What part of the target does this binder cover? The binder is a small protein of three helices, and it sits on a patch built mostly from loops. The patch is rich in positively charged arginines and has an exposed phenylalanine near its center. A proline, a glutamate and a short stretch containing a methionine lie around it. The target is the transcriptional regulator AbiEi antitoxin from a bacterial type IV toxin-antitoxin system, possibly just one domain of it.

How are the effects of each swap known? They are computed, not measured: structures and outcomes alike come from a structure prediction model and how favorably it judges the interface. Whether any of these designs really binds is unknown. Each variant starts from the best design so far, and its swaps are kept only if it is predicted to be better.

Target sequence: MTSLSREILTHAAKLPEGAPLVASELLHLGNRAAIDQALSRLAKRGQLIRGSRGVYLFPVTSRFGTRPPEPAKVAEAIARLGGEVVVPSEAASANALGLTTQVPMRQTYLTSGKSRRLQLGKQVLEFKHAPAWKLRLANRPAGQALRAIAGAGPKNAHAVARELRQRLSKAELVELAGTSTHYMPAWLAEELRALRAHG

Starting binder sequence: MKKKYTKKEREKREKKIDKLIKKLAAKLKKEVGLSDEDEQEYIFQLRHKVNELNLDVSSNDKKKIKKIARKLVKKFKKVVKAEQ

Folding the sequences together gives this model.
Amino acid sequence: MTSLSREILTHAAKLPEGAPLVASELLHLGNRAAIDQALSRLAKRGQLIRGSRGVYLFPVTSRFGTRPPEPAKVAEAIARLGGEVVVPSEAASANALGLTTQVPMRQTYLTSGKSRRLQLGKQVLEFKHAPAWKLRLANRPAGQALRAIAGAGPKNAHAVARELRQRLSKAELVELAGTSTHYMPAWLAEELRALRAHG
Amino acid sequence: MKKKYTKKEREKREKKIDKLIKKLAAKLKKEVGLSDEDEQEYIFQLRHKVNELNLDVSSNDKKKIKKIARKLVKKFKKVVKAEQ
């Protein structure tokens, strides 16, 4: 193992689980070509995971073994480090609020950034660009509720909103009802206005 | 021989595997008294191994998953016992 490869792994070990490794953030360790080559070699040897072109991930090592980072941790790290809004999908938001018992095996996140995919071993982590109105309230319960209603669509939105009135706290309902409806579909804006009327 | 699945069929099969993994983890937690954190790590480690071997919900693959799970249980028991 080269000195550069060791330095990259030492750097990676200090990052939180799921933090992406890209050559542009490693230029303090060497020139771009050398870093690209070292990253590719480390991934070929299984010491890094190549998530996509130019994006690598550090495996999680614990007393129980080594595994890829969990999709939720990757999403969290990208949001924290990159200034990008990243929230769970509509389906995952419904699950988090108890509207369904199913947990998606394939992770899809909504992002303010570009749509893209990351390979985590055999799993695929998918980021789908979403308009700003859908990303409001971040991953707070009120934001999860917004996305759950939006994902239900115009025919089912009312039923979902009615159930959420029973599951959310008063403060969470006030927060949801008080969010801006600008750029939202009219049927969704109507549902949020109806929540305001019920208090 | 590898079957080609639609996206929806693949998601359904993956959910069945996840349910089996969680059931096996809950059994281990009850048997050994794992913390919630160790149970979750067992789930992640088992899921990783199942994914690496591209295992499915067929009767033969379920047997392989259970065999892998038992090997992983032995490792977890050894580590937990050594920490006591």

How does the starting design hold on? In the model, the binder's second helix does most of the work. Its Asp38 and Glu41 form salt bridges with the target's Arg63 and Arg67, and Arg47 pairs with the target's Glu70. The third helix packs against the target's Phe64, and the first reaches the target's Met105.

Consider four swaps together: Glu41Gln, Arg47His, His48Trp and Lys75Arg. In the binder, Glu41 pairs with the target's Arg67 and packs on Phe64, Arg47 pairs with Glu70, His48 rests on Arg67 and Pro68, and Lys75 hydrogen-bonds to the backbone of Phe64. Is this variant predicted to be the better binder here?

Prediction: No, predicted far worse. The model no longer places the binder with confidence, so no new contacts can be read. Losing charge opposite both Arg67 and Glu70 may contribute, but the four swaps can't be separated.

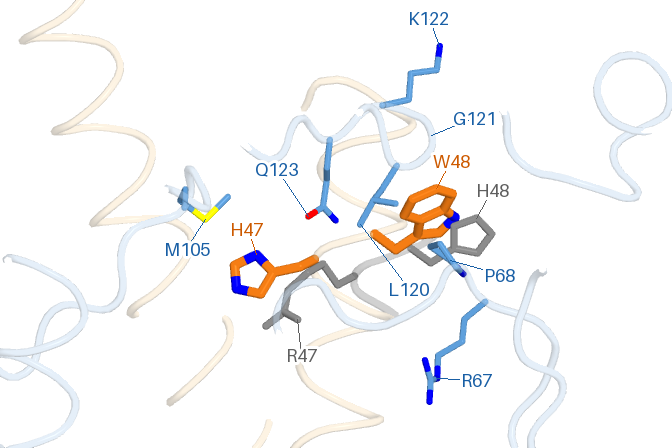
Close-up of His48Trp and Arg47His, with the old side chains in gray, the new ones in orange and target residues including Arg67, Pro68 and Gln123 in blue. Only one of the repeated predictions is pictured each time, with dashes for its possible hydrogen bonds; the discussion ignores those that don't recur across predictions.

Now take Glu41Lys alone. The binder's Glu41, on the second helix, packs on the target's Phe64 and forms a salt bridge with Arg67. Does this swap help or harm the binder's binding?

Prediction: It harms it, and by a wide margin. The binder loses its confident placement. The likely reason is charge: lysine is positive, so attraction to the target's Arg67 would turn into repulsion.

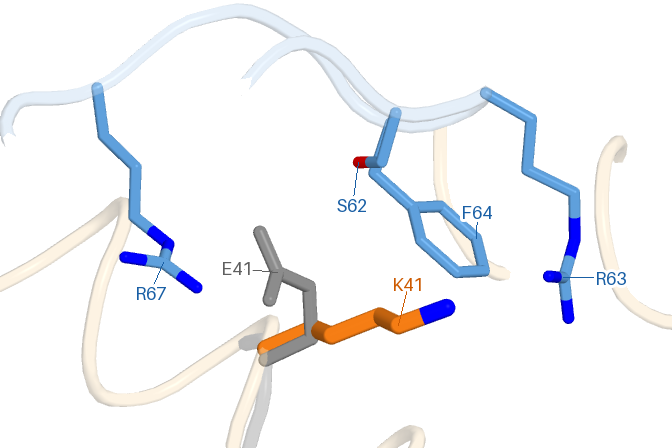
Close-up of Glu41Lys, laid onto the earlier design's pose, with the target's Ser62, Arg63, Phe64 and Arg67.

Next come Glu11Arg, Glu41Gln, His48Tyr and Glu83Met. The binder's Glu11 is only loosely near the target's Arg106. Glu41 and His48 make the contacts already described, and Glu83, near the end of the third helix, pairs with Arg63. Does this variant compromise binding relative to the best design so far?

Prediction: Yes, it compromises it severely. Again no dependable arrangement emerges. Three negative charges disappear from a binder that faces several arginines, which plausibly hurts, though no single swap can be blamed.

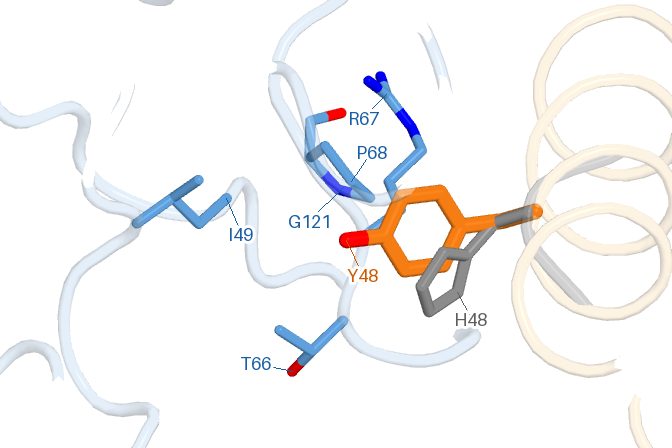
Close-up of His48Tyr, laid onto the earlier design's pose, with target residues including Arg67 and Pro68.

What about Glu41Ile? It replaces the same acid, with its salt bridge to the target's Arg67 and its packing on Phe64, with a greasy side chain. Is the interaction with the target likely to be reinforced?

Prediction: No, likely undermined, and heavily. The model loses its grip on how the two proteins meet. Isoleucine could still offer packing, but it has no charge to pair with Arg67, which is probably what matters.

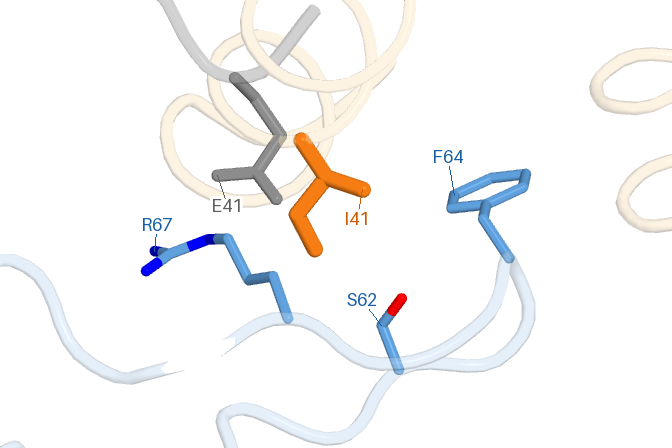
Close-up of Glu41Ile with the target's Ser62, Phe64 and Arg67.

Consider Lys15Arg, Phe44His, Arg47Ile and Glu52Phe together. In the binder, Lys15 lies loosely near the target's Gln102, Val103 and Met105, and Phe44 packs on Arg67 and Glu70. Arg47 pairs with Glu70, and Glu52 sits at the margin near Lys122. Is this variant predicted to be the better binder?

Prediction: No, predicted worse. The pose shifts. Arg15 now packs on the target's Gln102, and His44 keeps its partners and adds a hydrogen bond to Glu70. Ile47 is left with only a faint approach to Gln123, however, and Phe52 finds no steady partner. Losing the Arg47 salt bridge may outweigh the gains, but the group doesn't isolate it.

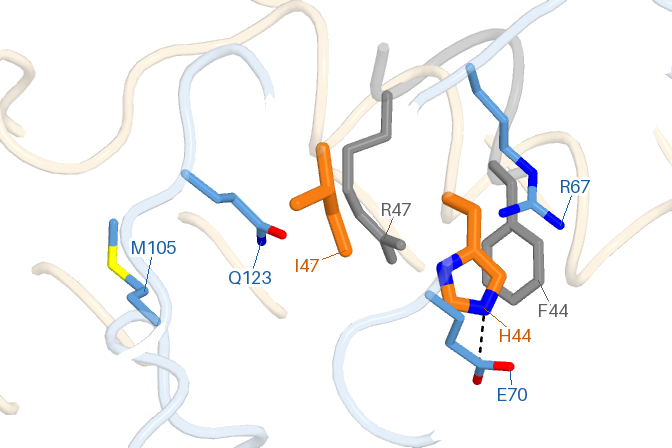
Close-up of Phe44His and Arg47Ile with the target's Arg67, Glu70, Met105 and Gln123.

Does Glu41Asp help or harm? This swap keeps the negative charge that faces the target's Arg67, on a side chain one carbon shorter than the glutamate that also packs on Phe64.

Prediction: It harms the binder greatly. No trustworthy pose survives. Charge alone seems not to be enough at this position; the shorter side chain may not reach as well.

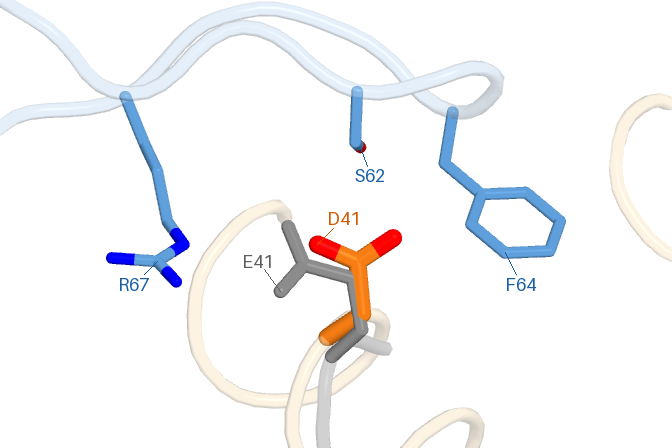
Close-up of Glu41Asp, laid onto the earlier design's pose, with the target's Ser62, Phe64 and Arg67.

Take Lys75Arg by itself. The binder's Lys75, on the third helix, packs on the target's Phe64 and hydrogen-bonds to its backbone. Does the swap compromise binding relative to the best design so far?

Prediction: No, it's an improvement, and Arg75 is kept. The new side chain still packs on Phe64 but gives up the backbone hydrogen bond. The pose shifts, and the binder's Glu41 and Gln45 both gain contact with the target's Ser62, while Asp18 and Asn51 lose theirs. Arginine keeps the positive charge and is larger, which may suit packing on an aromatic ring.

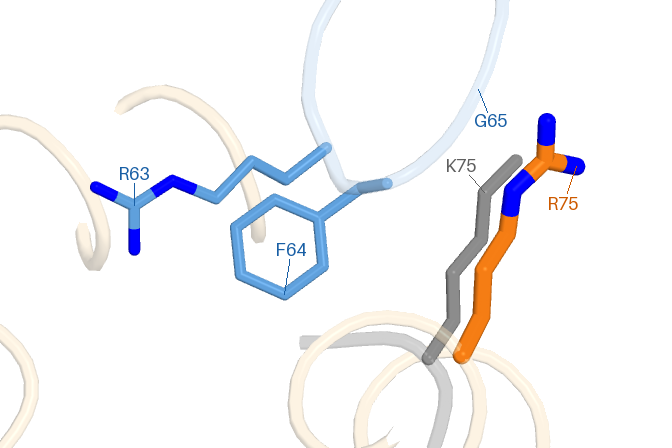
Close-up of Lys75Arg, with the old binder laid onto the new pose, and the target's Arg63, Phe64 and Gly65.

Now Asp38Tyr, Gln45Asn, Asn51His and Leu72Glu, together. The binder's Asp38 pairs with the target's Arg63. Gln45 hydrogen-bonds to Ser62 and to the backbone of Gly65, Asn51 is loosely near Lys122 and Gln123, and Leu72 packs on Phe64. Is the interaction likely to be reinforced?

Prediction: No, likely undermined, and by a lot. Tyr38 packs on Phe64 without the salt bridge, Asn45 keeps only weak proximity to Phe64 and Arg67, and Glu72 touches nothing steadily. His51 does pack on Gln123. One plausible cause is a charged side chain replacing greasy Leu72 beside Phe64, but the swaps are not separable.

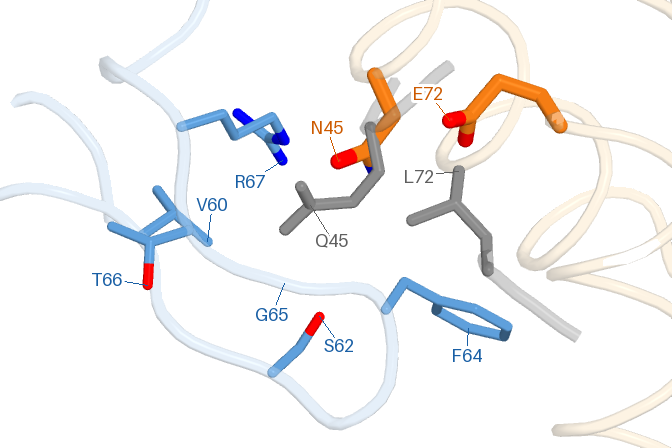
Close-up of Gln45Asn and Leu72Glu with target residues including Ser62, Phe64, Gly65 and Arg67.

Is the Glu83Leu variant predicted to be the better binder? In the best design so far, the binder's Glu83 is only loosely near the target's Arg63.

Prediction: No, predicted worse. Leu83 makes no steady contact. Even at a distance, a negative charge probably suits Arg63 better than a neutral, greasy side chain does.

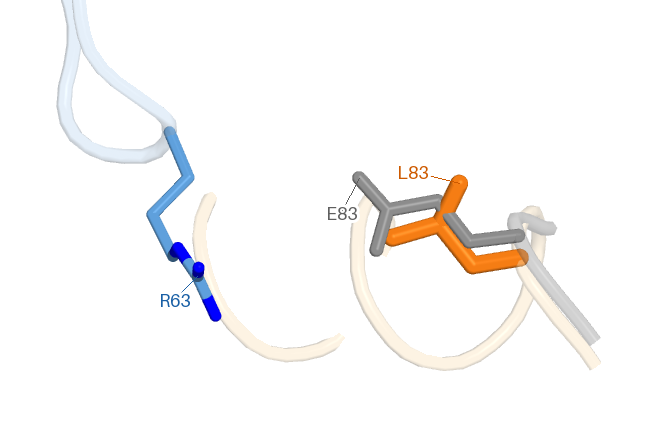
Close-up of Glu83Leu with the target's Arg63.

And Glu83Trp, at the same place near Arg63? Does a large aromatic side chain help or harm here?

Prediction: It harms the binding. Trp83 also finds no steady partner, and the binder's Leu72 loses its packing on Phe64. The backbone of the binder's Glu52 gains a hydrogen bond to Lys122, without rescuing the result. As with leucine, the missing negative charge is a likely cause.

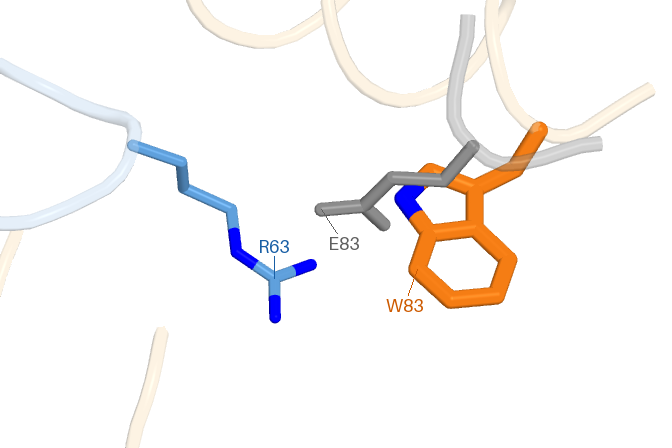
Close-up of Glu83Trp with the target's Arg63.

Consider Glu14Lys, Leu34Tyr, Glu41Leu and Arg75Glu. In the binder, Glu14 packs on the target's Met105, Leu34 lies close to Phe64, Glu41 pairs with Arg67 and hydrogen-bonds to Ser62, and Arg75 packs on Phe64. Does this variant compromise binding relative to the best design so far?

Prediction: Yes, it compromises it drastically. The binder can't be placed reliably. The loss of Glu41's charge opposite Arg67 fits the earlier results, but the other three swaps may share the blame.

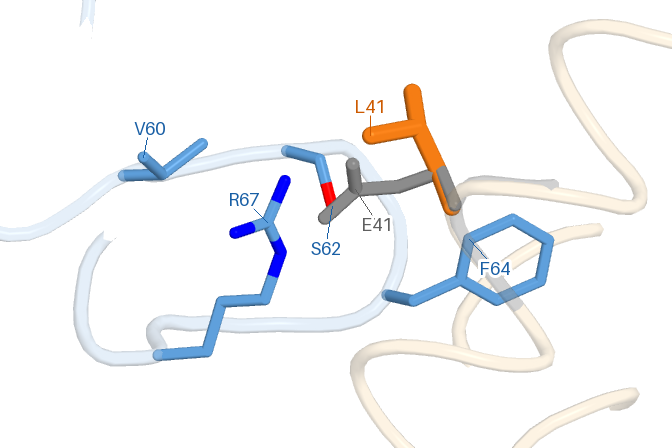
Close-up of Glu41Leu, laid onto the earlier design's pose, with the target's Val60, Ser62, Phe64 and Arg67.

What of His48Gln alone? The binder's His48, on the second helix, packs on the target's Arg67 and Pro68. Is the interaction likely to be reinforced?

Prediction: No, likely undermined, with a large drop. The model gives no believable pose. Glutamine is polar but not aromatic, so the loss of the ring beside Arg67 and Pro68 may be the reason.

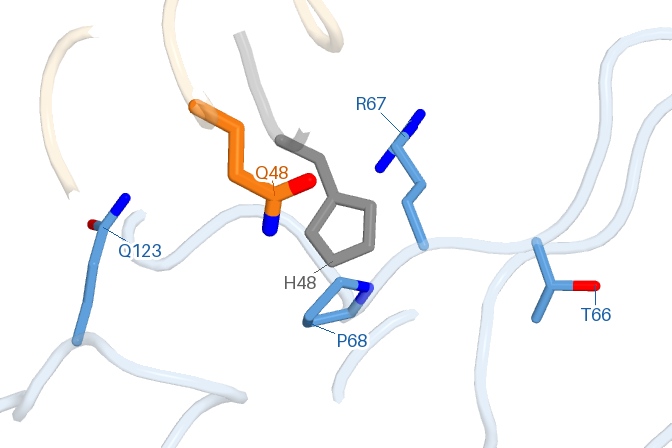
Close-up of His48Gln with the target's Thr66, Arg67, Pro68 and Gln123.

Is the Glu41Phe variant predicted to be the better binder? It gives up Glu41's salt bridge with the target's Arg67 and hydrogen bond to Ser62 for a large aromatic side chain.

Prediction: No, predicted worse. Phe41 packs widely, along the target's residues from Val60 to Arg67, as the pose shifts. Yet the binder's Gln45 loses its hydrogen bond to Ser62, and Phe44 loses its packing on Glu70. More contact apparently does not make up for the missing charge.

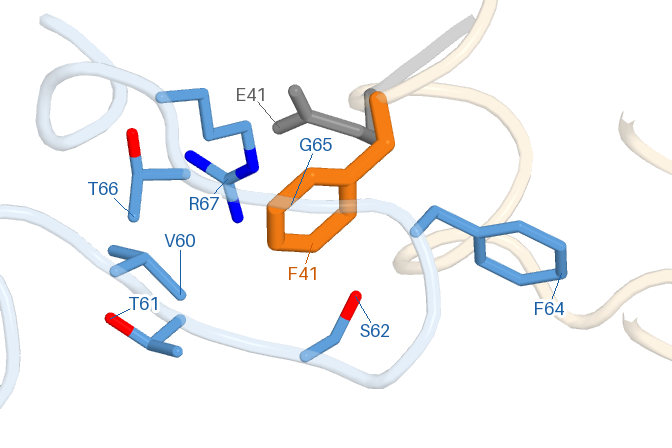
Close-up of Glu41Phe, with the old binder laid onto the new pose, and target residues including Ser62, Phe64 and Arg67.

Now Phe76Tyr. The binder's Phe76, on the third helix, packs on the target's Arg63 and Phe64. Does adding a hydroxyl help or harm?

Prediction: It helps, and Tyr76 is kept. The new side chain packs on the same two residues. Elsewhere, the backbone of the binder's Glu52 gains a hydrogen bond to Lys122, while Gln45 loses the one to Ser62. These contacts don't clearly explain the gain.

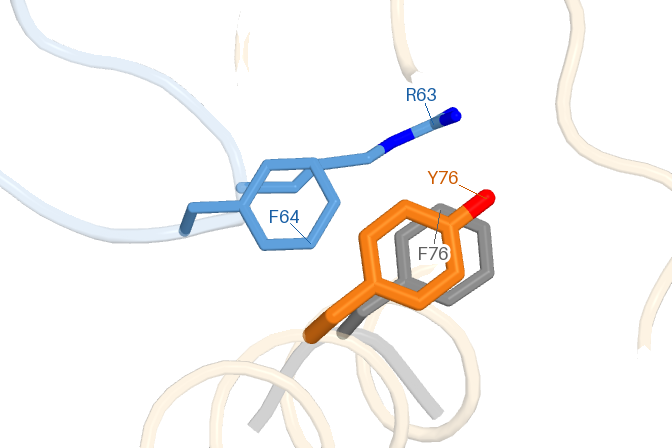
Close-up of Phe76Tyr with the target's Arg63 and Phe64.

Does Phe44Leu compromise binding relative to the best design so far? The binder's Phe44 packs on the target's Arg67 and Glu70.

Prediction: No, it matches it, so the swap is not kept. Leu44 packs on the same two residues. Both side chains are greasy, and the smaller one seems to do the job equally well.

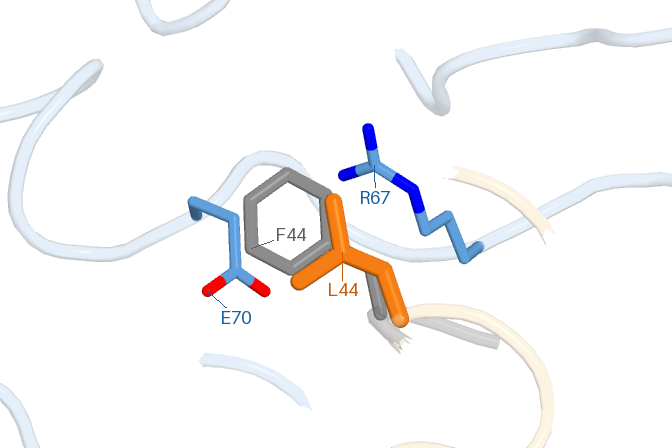
Close-up of Phe44Leu with the target's Arg67 and Glu70.

Is the interaction likely to be reinforced by Asn51Arg? The binder's Asn51 packs on the target's Gln123, at the rim of the interface.

Prediction: No, likely left as is, and the swap is not kept. Arg51 gains a salt bridge with the target's Glu70 and a hydrogen bond to Gln123. On paper that looks useful; the contacts don't say why it brings no predicted benefit.

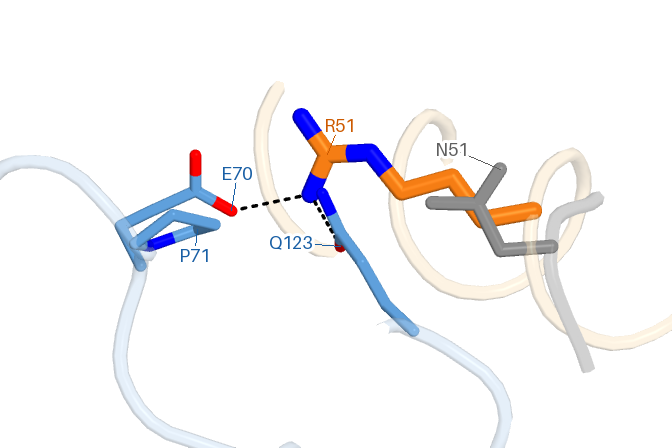
Close-up of Asn51Arg with the target's Glu70, Pro71 and Gln123.

Take Glu14Tyr, Leu28Lys, Asp38Leu and Phe44Trp together. In the binder, Glu14 packs on the target's Met105, Leu28 packs on Phe64, Asp38 pairs with Arg63, and Phe44 packs on Arg67 and Glu70. Is this variant predicted to be the better binder?

Prediction: No, predicted far worse. Confidence in the placement collapses. Removing Asp38's charge opposite Arg63 may be part of it, but the group leaves each swap's share unknown.

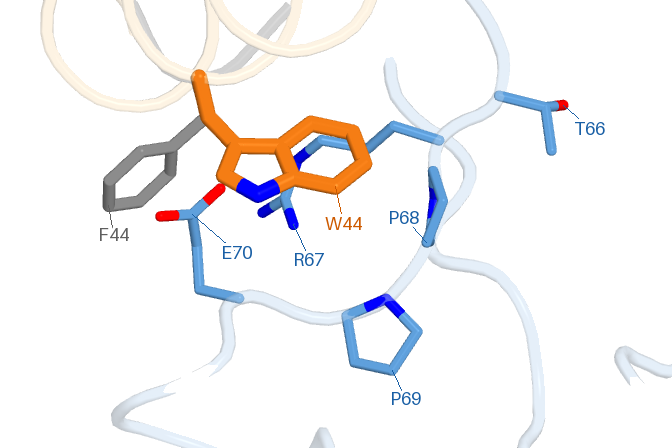
Close-up of Phe44Trp, laid onto the earlier design's pose, with target residues including Arg67, Pro68 and Glu70.

Consider Glu11Ala, Tyr42Phe, Phe44Leu and Asn54Glu. In the binder, Glu11 packs on the target's Val103, Tyr42 on Phe64, and Phe44 on Arg67 and Glu70, while Asn54, in a loop, touches nothing steadily. Does this combination help or harm?

Prediction: It helps, and all four swaps are kept. Phe42 and Leu44 hold the same partners as before, and Ala11 makes only slight contact. Glu54 gains a salt bridge with the target's Lys122, a sensible pairing of opposite charges. That may contribute, but the variant doesn't isolate it; Phe44Leu alone makes no real difference.

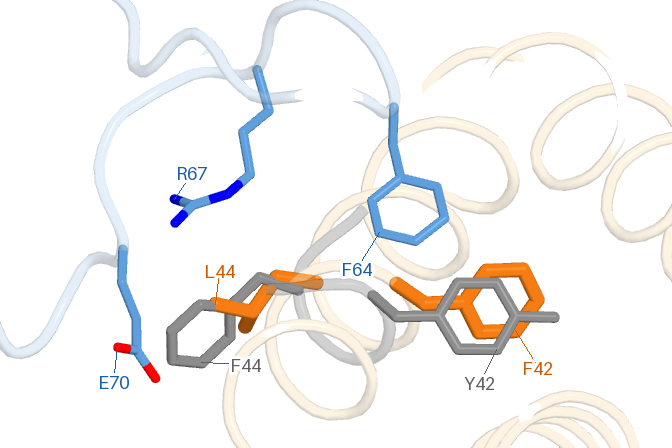
Close-up of Phe44Leu and Tyr42Phe with the target's Phe64, Arg67 and Glu70.

Which design is the best overall? It is this one, carrying Glu11Ala, Tyr42Phe, Phe44Leu, Asn54Glu, Lys75Arg and Phe76Tyr. It is predicted to be far better than the starting design, with a confidently modelled interface.

Best binder sequence: MKKKYTKKERAKREKKIDKLIKKLAAKLKKEVGLSDEDEQEFILQLRHKVNELELDVSSNDKKKIKKIARKLVKRYKKVVKAEQ

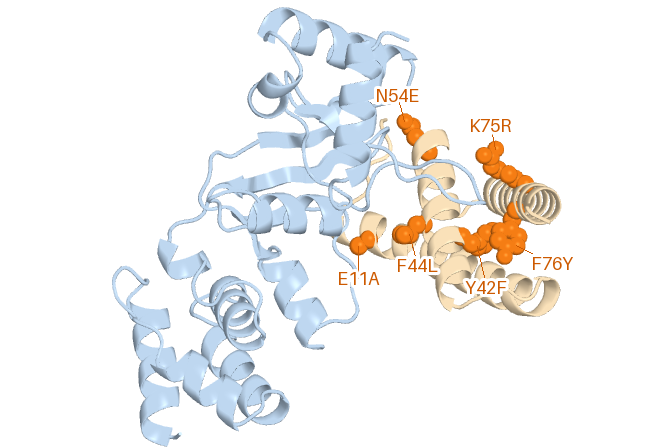
The whole final complex, with the target in pale blue, the binder in pale orange and the side chains that differ from the start as orange spheres.

What does this target want from a binder? Above all, the predictions favor negative charge facing its arginines. Glu41 is the clearest case: lysine, isoleucine, aspartate and phenylalanine each rank worse alone, so both the charge and the length of glutamate appear to matter. Glu83 opposite Arg63 is better left acidic than made leucine or tryptophan. Asp38 also pairs with Arg63, but it is replaced only within losing groups, so its importance is less certain.

What suits the target's Phe64? The predictions favor arginine at binder position 75 and tyrosine at 76, each supported by a single swap. Phe42 and Leu72 also pack there, though they are tested only in groups.

And around Arg67, Pro68 and Glu70? His48 is best kept: glutamine alone is predicted to be very harmful, while tyrosine and tryptophan appear only in losing groups. Position 44 accepts phenylalanine or leucine about equally. At the edge, Glu54 opposite Lys122 is promising but unproven by itself.

What is best avoided? Positive charge at position 41, and the assumption that more contact means a better binder. Phe41 touches more of the target and still ranks worse, and Arg51 gains a salt bridge without any predicted benefit.